# A minibinder against a GyrI-like protein from Bacillales

The target was a GyrI-like small molecule binding domain-containing protein from Bacillales, possibly just one domain of it: MNINIKVYLHSKGTNFLQSGSFPVVNSEFKKDPNWTAAIAAYEWIQQIKINFAASEDFRIDLVVYNDDNDITELVRLIKPSS

The starting binder had 63 residues: SVTITIKEIRILSEREVEVTLERTGEDGNKTSVTVMVTAEQVPGDPDPRIQFALERALEIIAN

Predicted complex (target, then binder):
């Protein structure tokens, strides 16, 4: 199934919003929808950072899925493994 | 092939513009970016501000 994700970001002195539709695994989404969406958003934000060559001022301001499900704090908690 | 189109250019005030681009992927999947630029970032007329927003939006979405 697909969910719609909006990410409100700041980098290089600029505020921007990206919106997209993303596939998720149905069983995982039914089990824990907010966490499943947060993982998808996190992965997308990491790709955005690479493609945009994000600077030191990069900031996640708001992340929502399906219009009104705020997952900002969940996404901020995810850390890259090293 | 991937296409990028200008979906919207909004002059919200003498101090703020928004530019929205849309990317359509090979499978028809759509993503968009909206960049907001203020007179504090780019002072003066809206035209240079719109140009700055377009360039930043292209940098973000053209991956």
């Amino acid at each position: 199934m697909n969910i719609n994700i909006k990410v409100y970001l700041h980098s290089k002195g600029t505020n921007f919003l990206q919106s997209g539709s993303f596939p998720v695994v149905n069983s995982e989404f039914k089990k824990d929808p907010n966490w499943t969406a947060a993982i998808a958003a996190y992965e997308w934000i990491q790709q955005i950072k690479i493609n945009f060559a994000a600077s030191e001022d990069f900031r996640i301001d708001l992340v929502v899925y399906n219009d009104d499900n705020d997952i900002t704090e969940l996404v901020r908690l995810i850390k890259p493994s090293s | 092939s991937v296409t990028i189109t200008i979906k919207e250019i909004r002059i919200l005030s003498e101090r703020e513009v928004e530019v929205t681009l849309e990317r359509t992927g090979e499978d028809g999947n759509k993503t968009s970016v909206t960049v907001m630029v203020t007179a504090e970032q780019v002072p003066g007329d809206p035209d240079p501000r719109i140009q700055f927003a377009l360039e930043r939006a292209l940098e973000i979405i053209a991956n």

The site comprised a target strand, Thr14 to Ser21, the preceding loop with Lys12 and Gly13, and the helical residues Trp44, Asn51 and Phe52. The binder's third strand paired with the target strand, with backbone hydrogen bonds from positions 32, 34 and 36 to target Ser19, Leu17 and Asn15. The binder's helix lay against target Thr14, Phe16, Gln18 and Phe52.

All structures and binding outcomes here were computed, not measured in a laboratory. Each variant was made from, and compared with, the working design, meaning the best binder up to that point.

## The paired strand and the binder's C-terminal end

The first variant combined p.Val33Lys and p.Phe52Leu, and the model found it much less likely to bind. Binder Val33 had rested on target Phe16 and Gln18, while the binder's own Phe52, in its helix, only grazed target Thr14. No reliable complex emerged. A charge beside the target's aromatic ring may have been costly, though the two substitutions were not separated.

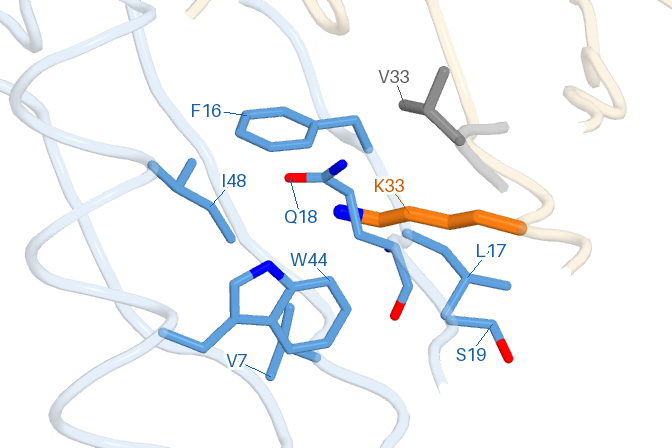
The p.Val33Lys variant laid onto the earlier pose, with the old side chain gray, the new one orange, and target residues including Phe16, Gln18 and Trp44 blue. These views use one predicted model apiece and draw its polar contacts as dashes; some don't hold up in repeat predictions, and the text doesn't count them.

With p.Ser32Thr and p.Met36Phe, the binder was more likely to bind, by the model, and became the working design. Both strand positions kept their backbone hydrogen bonds. Methionine had touched target Asn15 and Phe16, and phenylalanine reached Leu17 as well, so its flat ring plausibly covered more of the strand. Threonine, which favors strands, may also have helped.

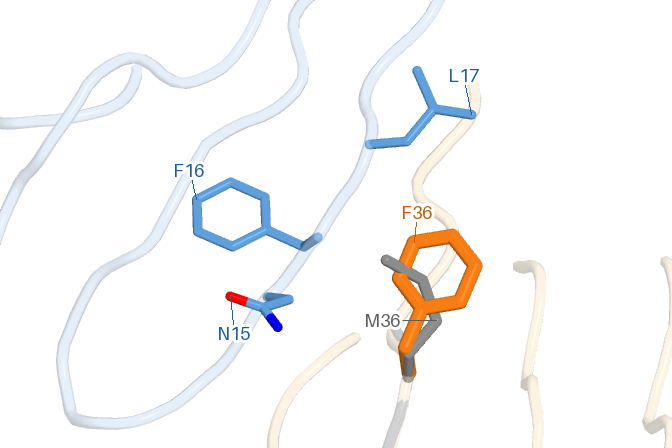
The p.Met36Phe substitution beside target Asn15, Phe16 and Leu17.

Together, p.Asp45Thr, p.Ile60Val and p.Asn63Asp made predicted binding much less likely. The model could not place this binder with confidence. Its loop residue Asp45 had made no lasting contact, but Ile60 in its helix had sat against target Phe16, Gln18 and Phe52, and its terminal Asn63 against target Asn51. Shortening one contact residue while charging another may have loosened that end.

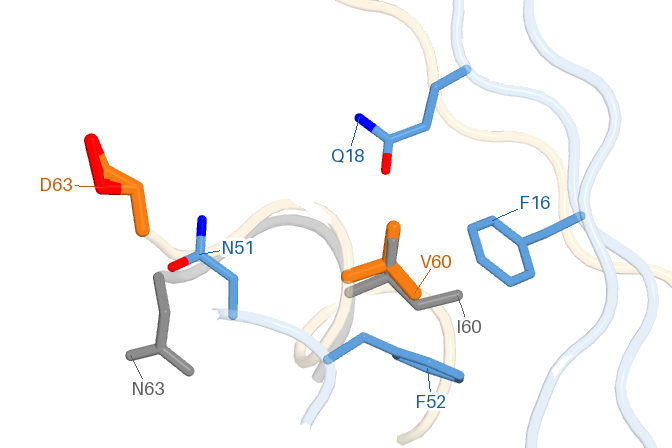
The p.Ile60Val and p.Asn63Asp substitutions with target Phe16, Gln18, Asn51 and Phe52.

The variant carrying p.Thr34Asn and p.Asn63His was also much less likely to bind in the model. Binder Thr34 had both paired with and leaned on target Leu17. Asparagine suits strands poorly and might have weakened the pairing, but without a dependable pose, the histidine near target Asn51 remained equally suspect.

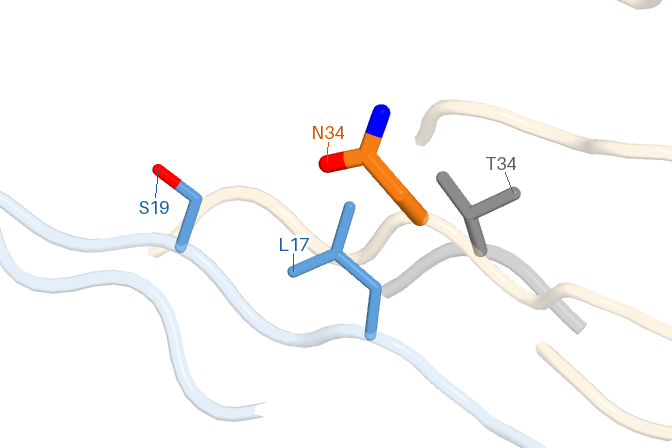
The p.Thr34Asn substitution near target Leu17 and Ser19.

Two helix substitutions, p.Arg56Lys and p.Ile60Leu, sharply lowered the predicted likelihood of binding. Arginine had hydrogen-bonded to target Thr14 and lain against it and target Phe52, whereas lysine merely brushed Thr14. Leucine kept both target phenylalanines but lost Gln18. Binder Phe36 also came away from target Phe16 and Leu17, and binder Glu59 from target Phe52, suggesting that conservative changes had unsettled the wider fit.

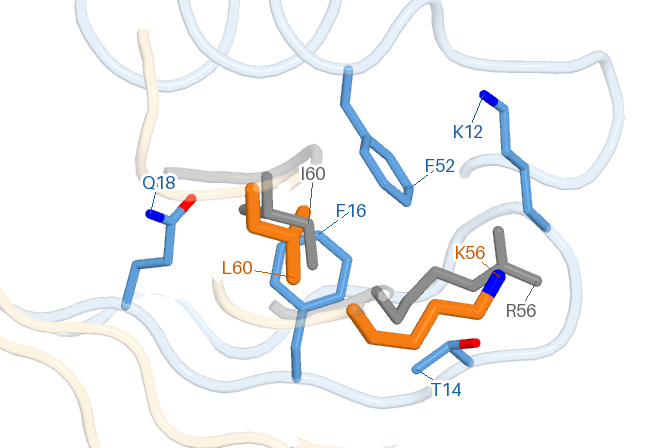
The p.Ile60Leu and p.Arg56Lys substitutions with target Lys12, Thr14, Phe16, Gln18 and Phe52.

The model judged p.Thr32His with p.Asn63Ser less likely to bind. The backbone bond to target Ser19 and the terminal contact with target Asn51 survived. The losses lay elsewhere: binder Val33 left target Phe16, and binder Phe36 left target Leu17, perhaps through a small shift of the strand.

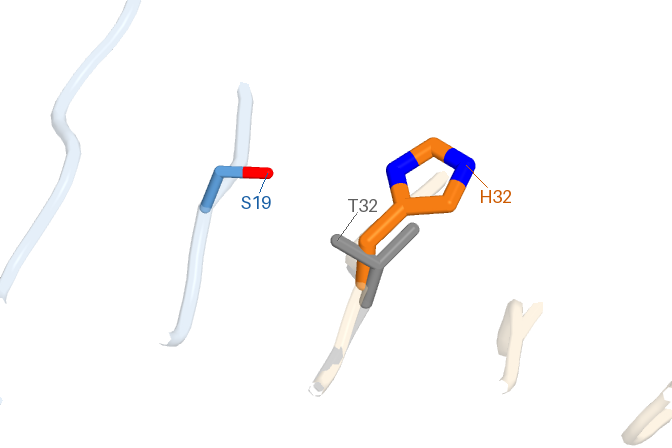
The p.Thr32His substitution opposite target Ser19.

## The helix face and the target's aromatic residues

Introducing p.Leu12Pro and p.Arg56Met made binding more likely by the model, and both were carried forward. Binder position 12, in a loop, had no persistent target contact before or after. Methionine gave up arginine's hydrogen bond but still lay against target Thr14 and Phe52. A flexible, uncharged chain apparently sufficed there, although proline could have contributed by stiffening its loop.

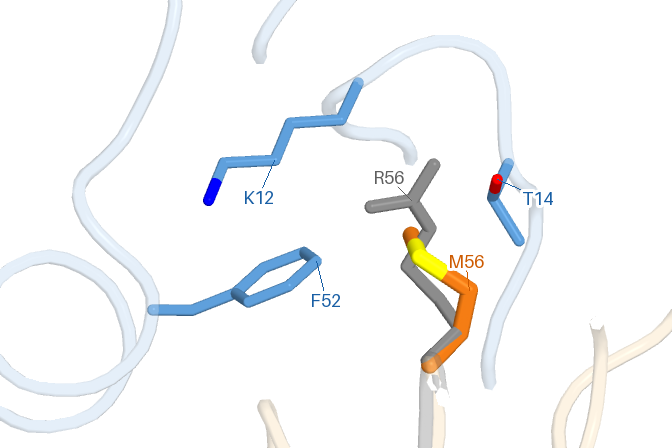
The p.Arg56Met substitution among target Lys12, Thr14 and Phe52.

The next variant, with p.Thr31Leu, p.Ile60Gln and p.Asn63Gln, was predicted to be more likely to bind and became the working design. On the binder strand, Thr31 had only skimmed target Ser19, Gly20 and Trp44; leucine settled against the tryptophan, a natural hydrophobic partner. Binder Gln60 held target Phe16 and Phe52 but not Gln18, and binder Gln63 stayed on target Asn51.

The surrounding contacts rearranged too. Target Phe16 gained binder Val35 and Met56 while losing Val33. Binder Met56 also reached target Lys12, and both it and binder Glu59 left target Phe52. No single substitution could be credited.

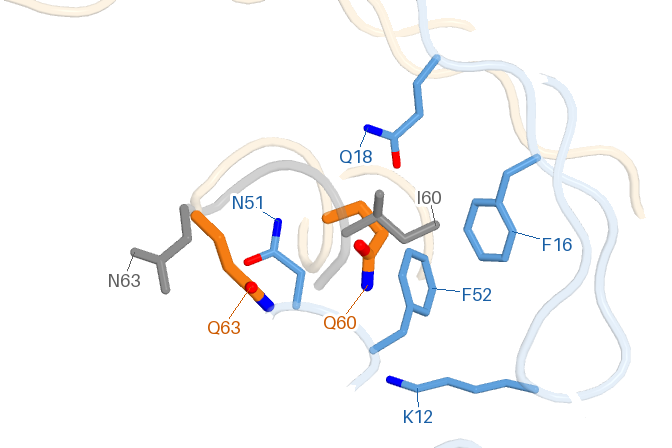
The p.Ile60Gln and p.Asn63Gln substitutions with target Lys12, Phe16, Gln18, Asn51 and Phe52.

Combining p.Gln41Met, p.Glu59Arg and p.Gln60Glu left the binder much less likely to bind, by the model. No trustworthy pose was found, and each change had a plausible cost. Methionine could not replace the hydrogen bonds from binder loop residue Gln41 to target Thr14 and the Gly13 backbone. Arginine reversed the charge that had formed a salt bridge with target Lys12, and glutamate put a charge where glutamine had met target Phe16 and Phe52.

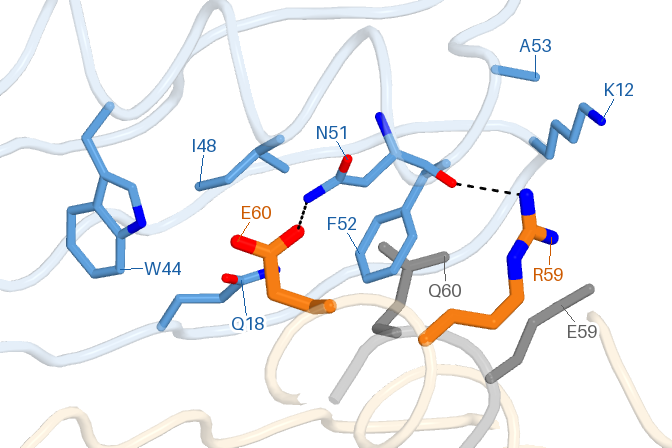
The p.Gln60Glu and p.Glu59Arg substitutions with target residues including Lys12, Gln18 and Phe52.

## The strand's side chains and the adjoining helix

Binding became much less likely in the model after p.Leu31Met, p.Thr32Val and p.Phe36Trp. These strand positions had met target Trp44, Ser19 and the Asn15 to Leu17 stretch, respectively. Tryptophan may have been too bulky for the space phenylalanine filled, but the complex was too uncertain to show this.

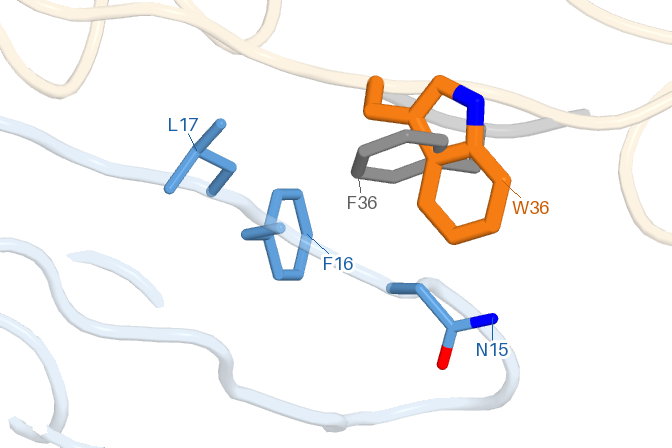
The p.Phe36Trp substitution beside target Asn15, Phe16 and Leu17.

For p.Val35Thr with p.Met56Glu, the prediction was again a binder much less likely to bind. Both original residues had touched target Phe16, and methionine also target Lys12 and Thr14. No convincing arrangement emerged. Polar groups around the phenylalanine probably cost more than glutamate could recover from the nearby lysine.

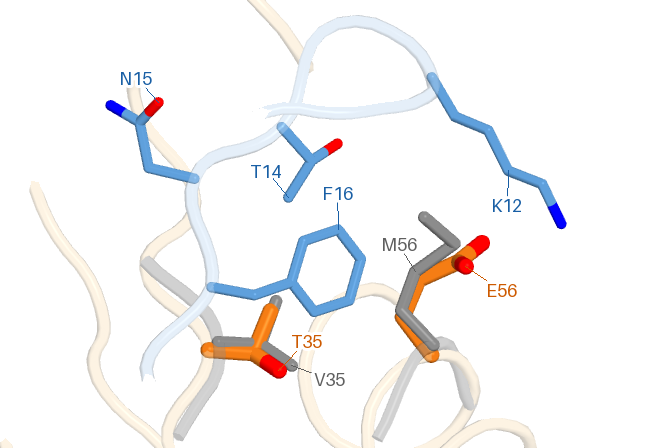
The p.Val35Thr and p.Met56Glu variant laid onto the earlier pose, with target Lys12, Thr14, Asn15 and Phe16.

The pair p.Glu59Phe and p.Gln63Leu came out much less likely to bind in the model. Binder position 59 traded its salt bridge with target Lys12 for packing against target Asn51, while leucine only grazed target Trp44, Gln47 and Asn51. Binder Gln60 gained packing and a hydrogen bond with target Gln18 but left Phe16, and binder Met56 left target Thr14. The new contacts apparently did not repay those lost.

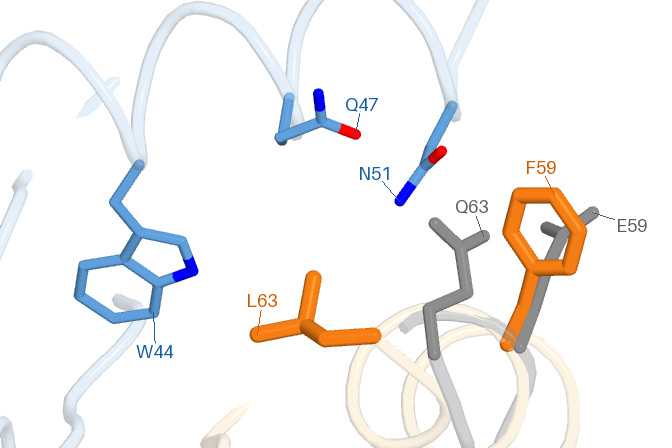
The p.Gln63Leu and p.Glu59Phe substitutions, with the old binder laid onto the new pose, near target Trp44, Gln47 and Asn51.

With p.Val33Gln and p.Met56Leu, the computed likelihood of binding fell steeply. Valine had touched target Gln18, and methionine had spanned target Lys12, Thr14 and Phe16. The variant could not be placed reliably. Branched leucine may have lacked methionine's reach, or the strand may have missed its valine.

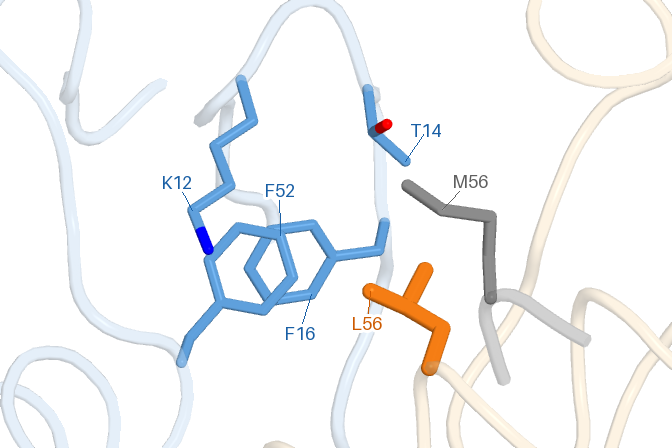
The p.Met56Leu substitution among target Lys12, Thr14, Phe16 and Phe52.

The model rated p.Leu31Val with p.Phe36Tyr much less likely to bind. Yet valine still touched target Trp44, and tyrosine kept the backbone bond and all of phenylalanine's partners. Only the contact between binder Met56 and target Thr14 disappeared, so the contacts hardly explained so large a drop.

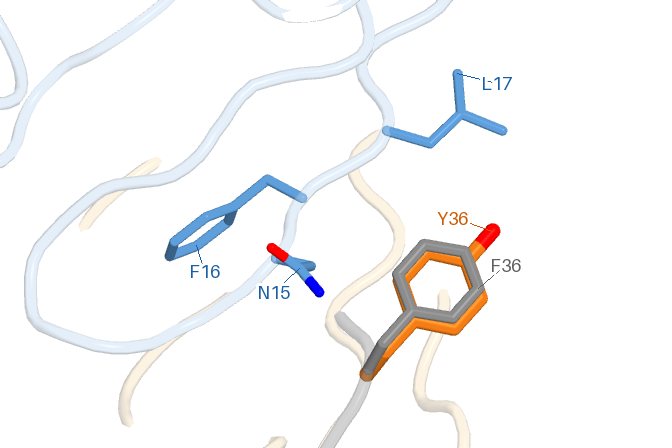
The p.Phe36Tyr substitution beside target Asn15, Phe16 and Leu17.

A variant bearing p.Leu31Asn, p.Thr34Ile and p.Phe52Gln was far less likely to bind, by the model, and had no dependable pose. Asparagine removed the hydrophobic partner of target Trp44, whereas isoleucine could in principle have kept the backbone bond to target Leu17. Binder Phe52 had scarcely reached target Thr14, so any cost there may have involved the binder's own fold.

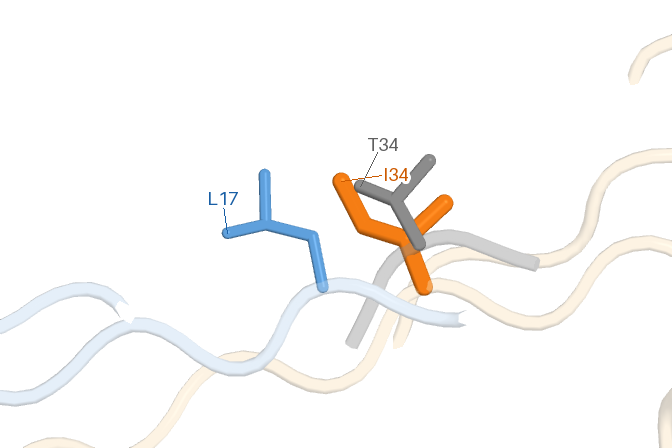
The p.Thr34Ile substitution opposite target Leu17.

The substitutions p.Thr34Tyr and p.Phe36Leu made binding much less likely in the prediction. These neighbors on one face of the binder strand had paired with target Leu17 and Asn15. Moving the aromatic bulk along that face may have spoiled the fit over Leu17, though the modelled complex was too doubtful to tell.

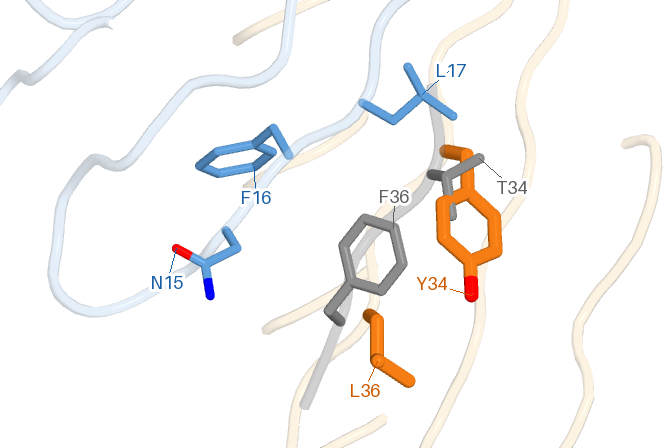
The p.Phe36Leu and p.Thr34Tyr substitutions with target Asn15, Phe16 and Leu17.

When p.Leu31Met, p.Phe36His and p.Phe52Glu were combined, the model found binding much less likely and gave no settled arrangement. Histidine offered a smaller, more polar ring to target Asn15, Phe16 and Leu17. The altered partner for target Trp44, or the new charge in the binder helix, could also have been responsible.

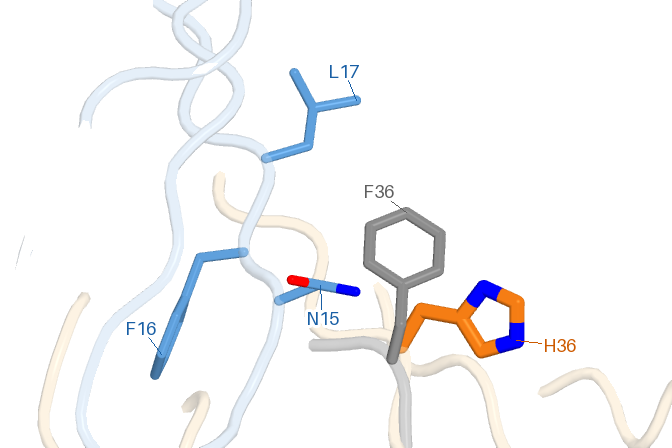
The p.Phe36His variant laid onto the earlier pose, with target Asn15, Phe16 and Leu17.

## Around target Phe16 and Gln18

The variant with p.Phe36Asn and p.Gln60Asn was computed to be much less likely to bind. Binder Asn36 kept its backbone bond but lost the ring's packing against target Asn15, Phe16 and Leu17. Binder Asn60 retained target Phe52 and hydrogen-bonded to Gln18 but left Phe16, while binder Met56 left target Thr14. Hydrogen bonding seemed a poor replacement for nonpolar coverage.

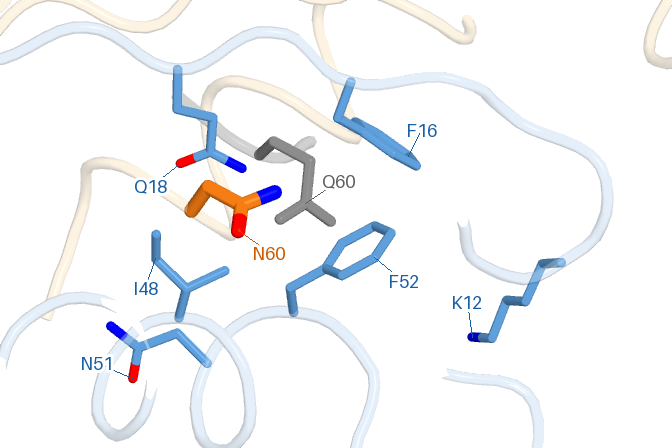
The p.Gln60Asn substitution with target residues including Phe16, Gln18 and Phe52.

Pairing p.Gln41Glu with the reversion p.Gln60Ile made the binder less likely to bind, by the model. Glutamate kept the hydrogen bond to target Thr14 but lost that to the Gly13 backbone, perhaps for want of an amide donor. Isoleucine regained target Gln18, and binder Thr34 leaned on target Leu17 again. However, binder Val35 and Met56 both left target Phe16, and Met56 also left target Lys12, which may have outweighed those gains.

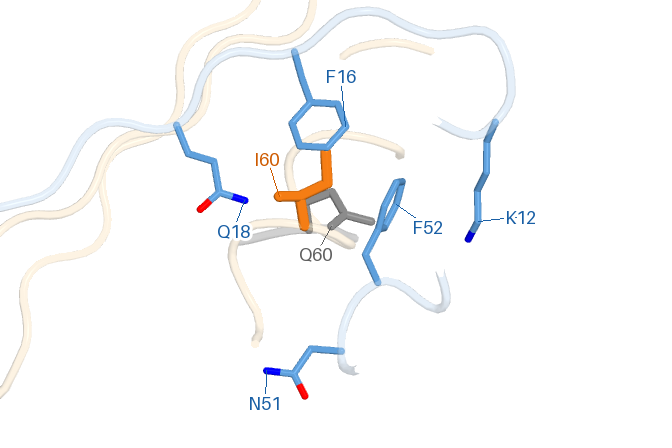
The p.Gln60Ile substitution with target Lys12, Phe16, Gln18, Asn51 and Phe52.

## The whole interface

The best design carried p.Leu12Pro, p.Thr31Leu, p.Ser32Thr, p.Met36Phe, p.Arg56Met, p.Ile60Gln and p.Asn63Gln. By the model, it was much more likely to bind than the starting binder, and its interface was confidently predicted.

Its sequence was: SVTITIKEIRIPSEREVEVTLERTGEDGNKLTVTVFVTAEQVPGDPDPRIQFALEMALEQIAQ

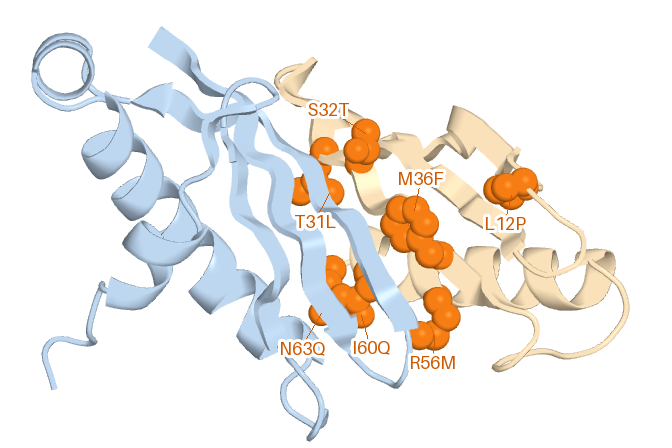
The whole final complex, with the target pale blue, the binder pale orange, and side chains that differ from the start as orange spheres.

The predictions favored a binder strand paired through positions 32, 34 and 36, with threonines at the first two and phenylalanine at the third. Hydrophobic side chains filled out that strand: Leu31 against target Trp44, Val33 against target Gln18, and Val35 against target Phe16. From the binder helix, the long, uncharged Met56 and Gln60 completed the cover over target Phe16. Polar binder residues held the edges, with Gln41 bonding to target Gly13 and Thr14, Glu59 pairing with target Lys12, and Gln63 resting on target Asn51.

Because substitutions always came in groups, these individual preferences remained inferences. The predictions disfavored variants that placed new charges beside target Phe16, shortened binder residue 60, replaced binder Phe36 even with another aromatic, or gave up the bonds from binder Gln41 and Glu59 to the target loop.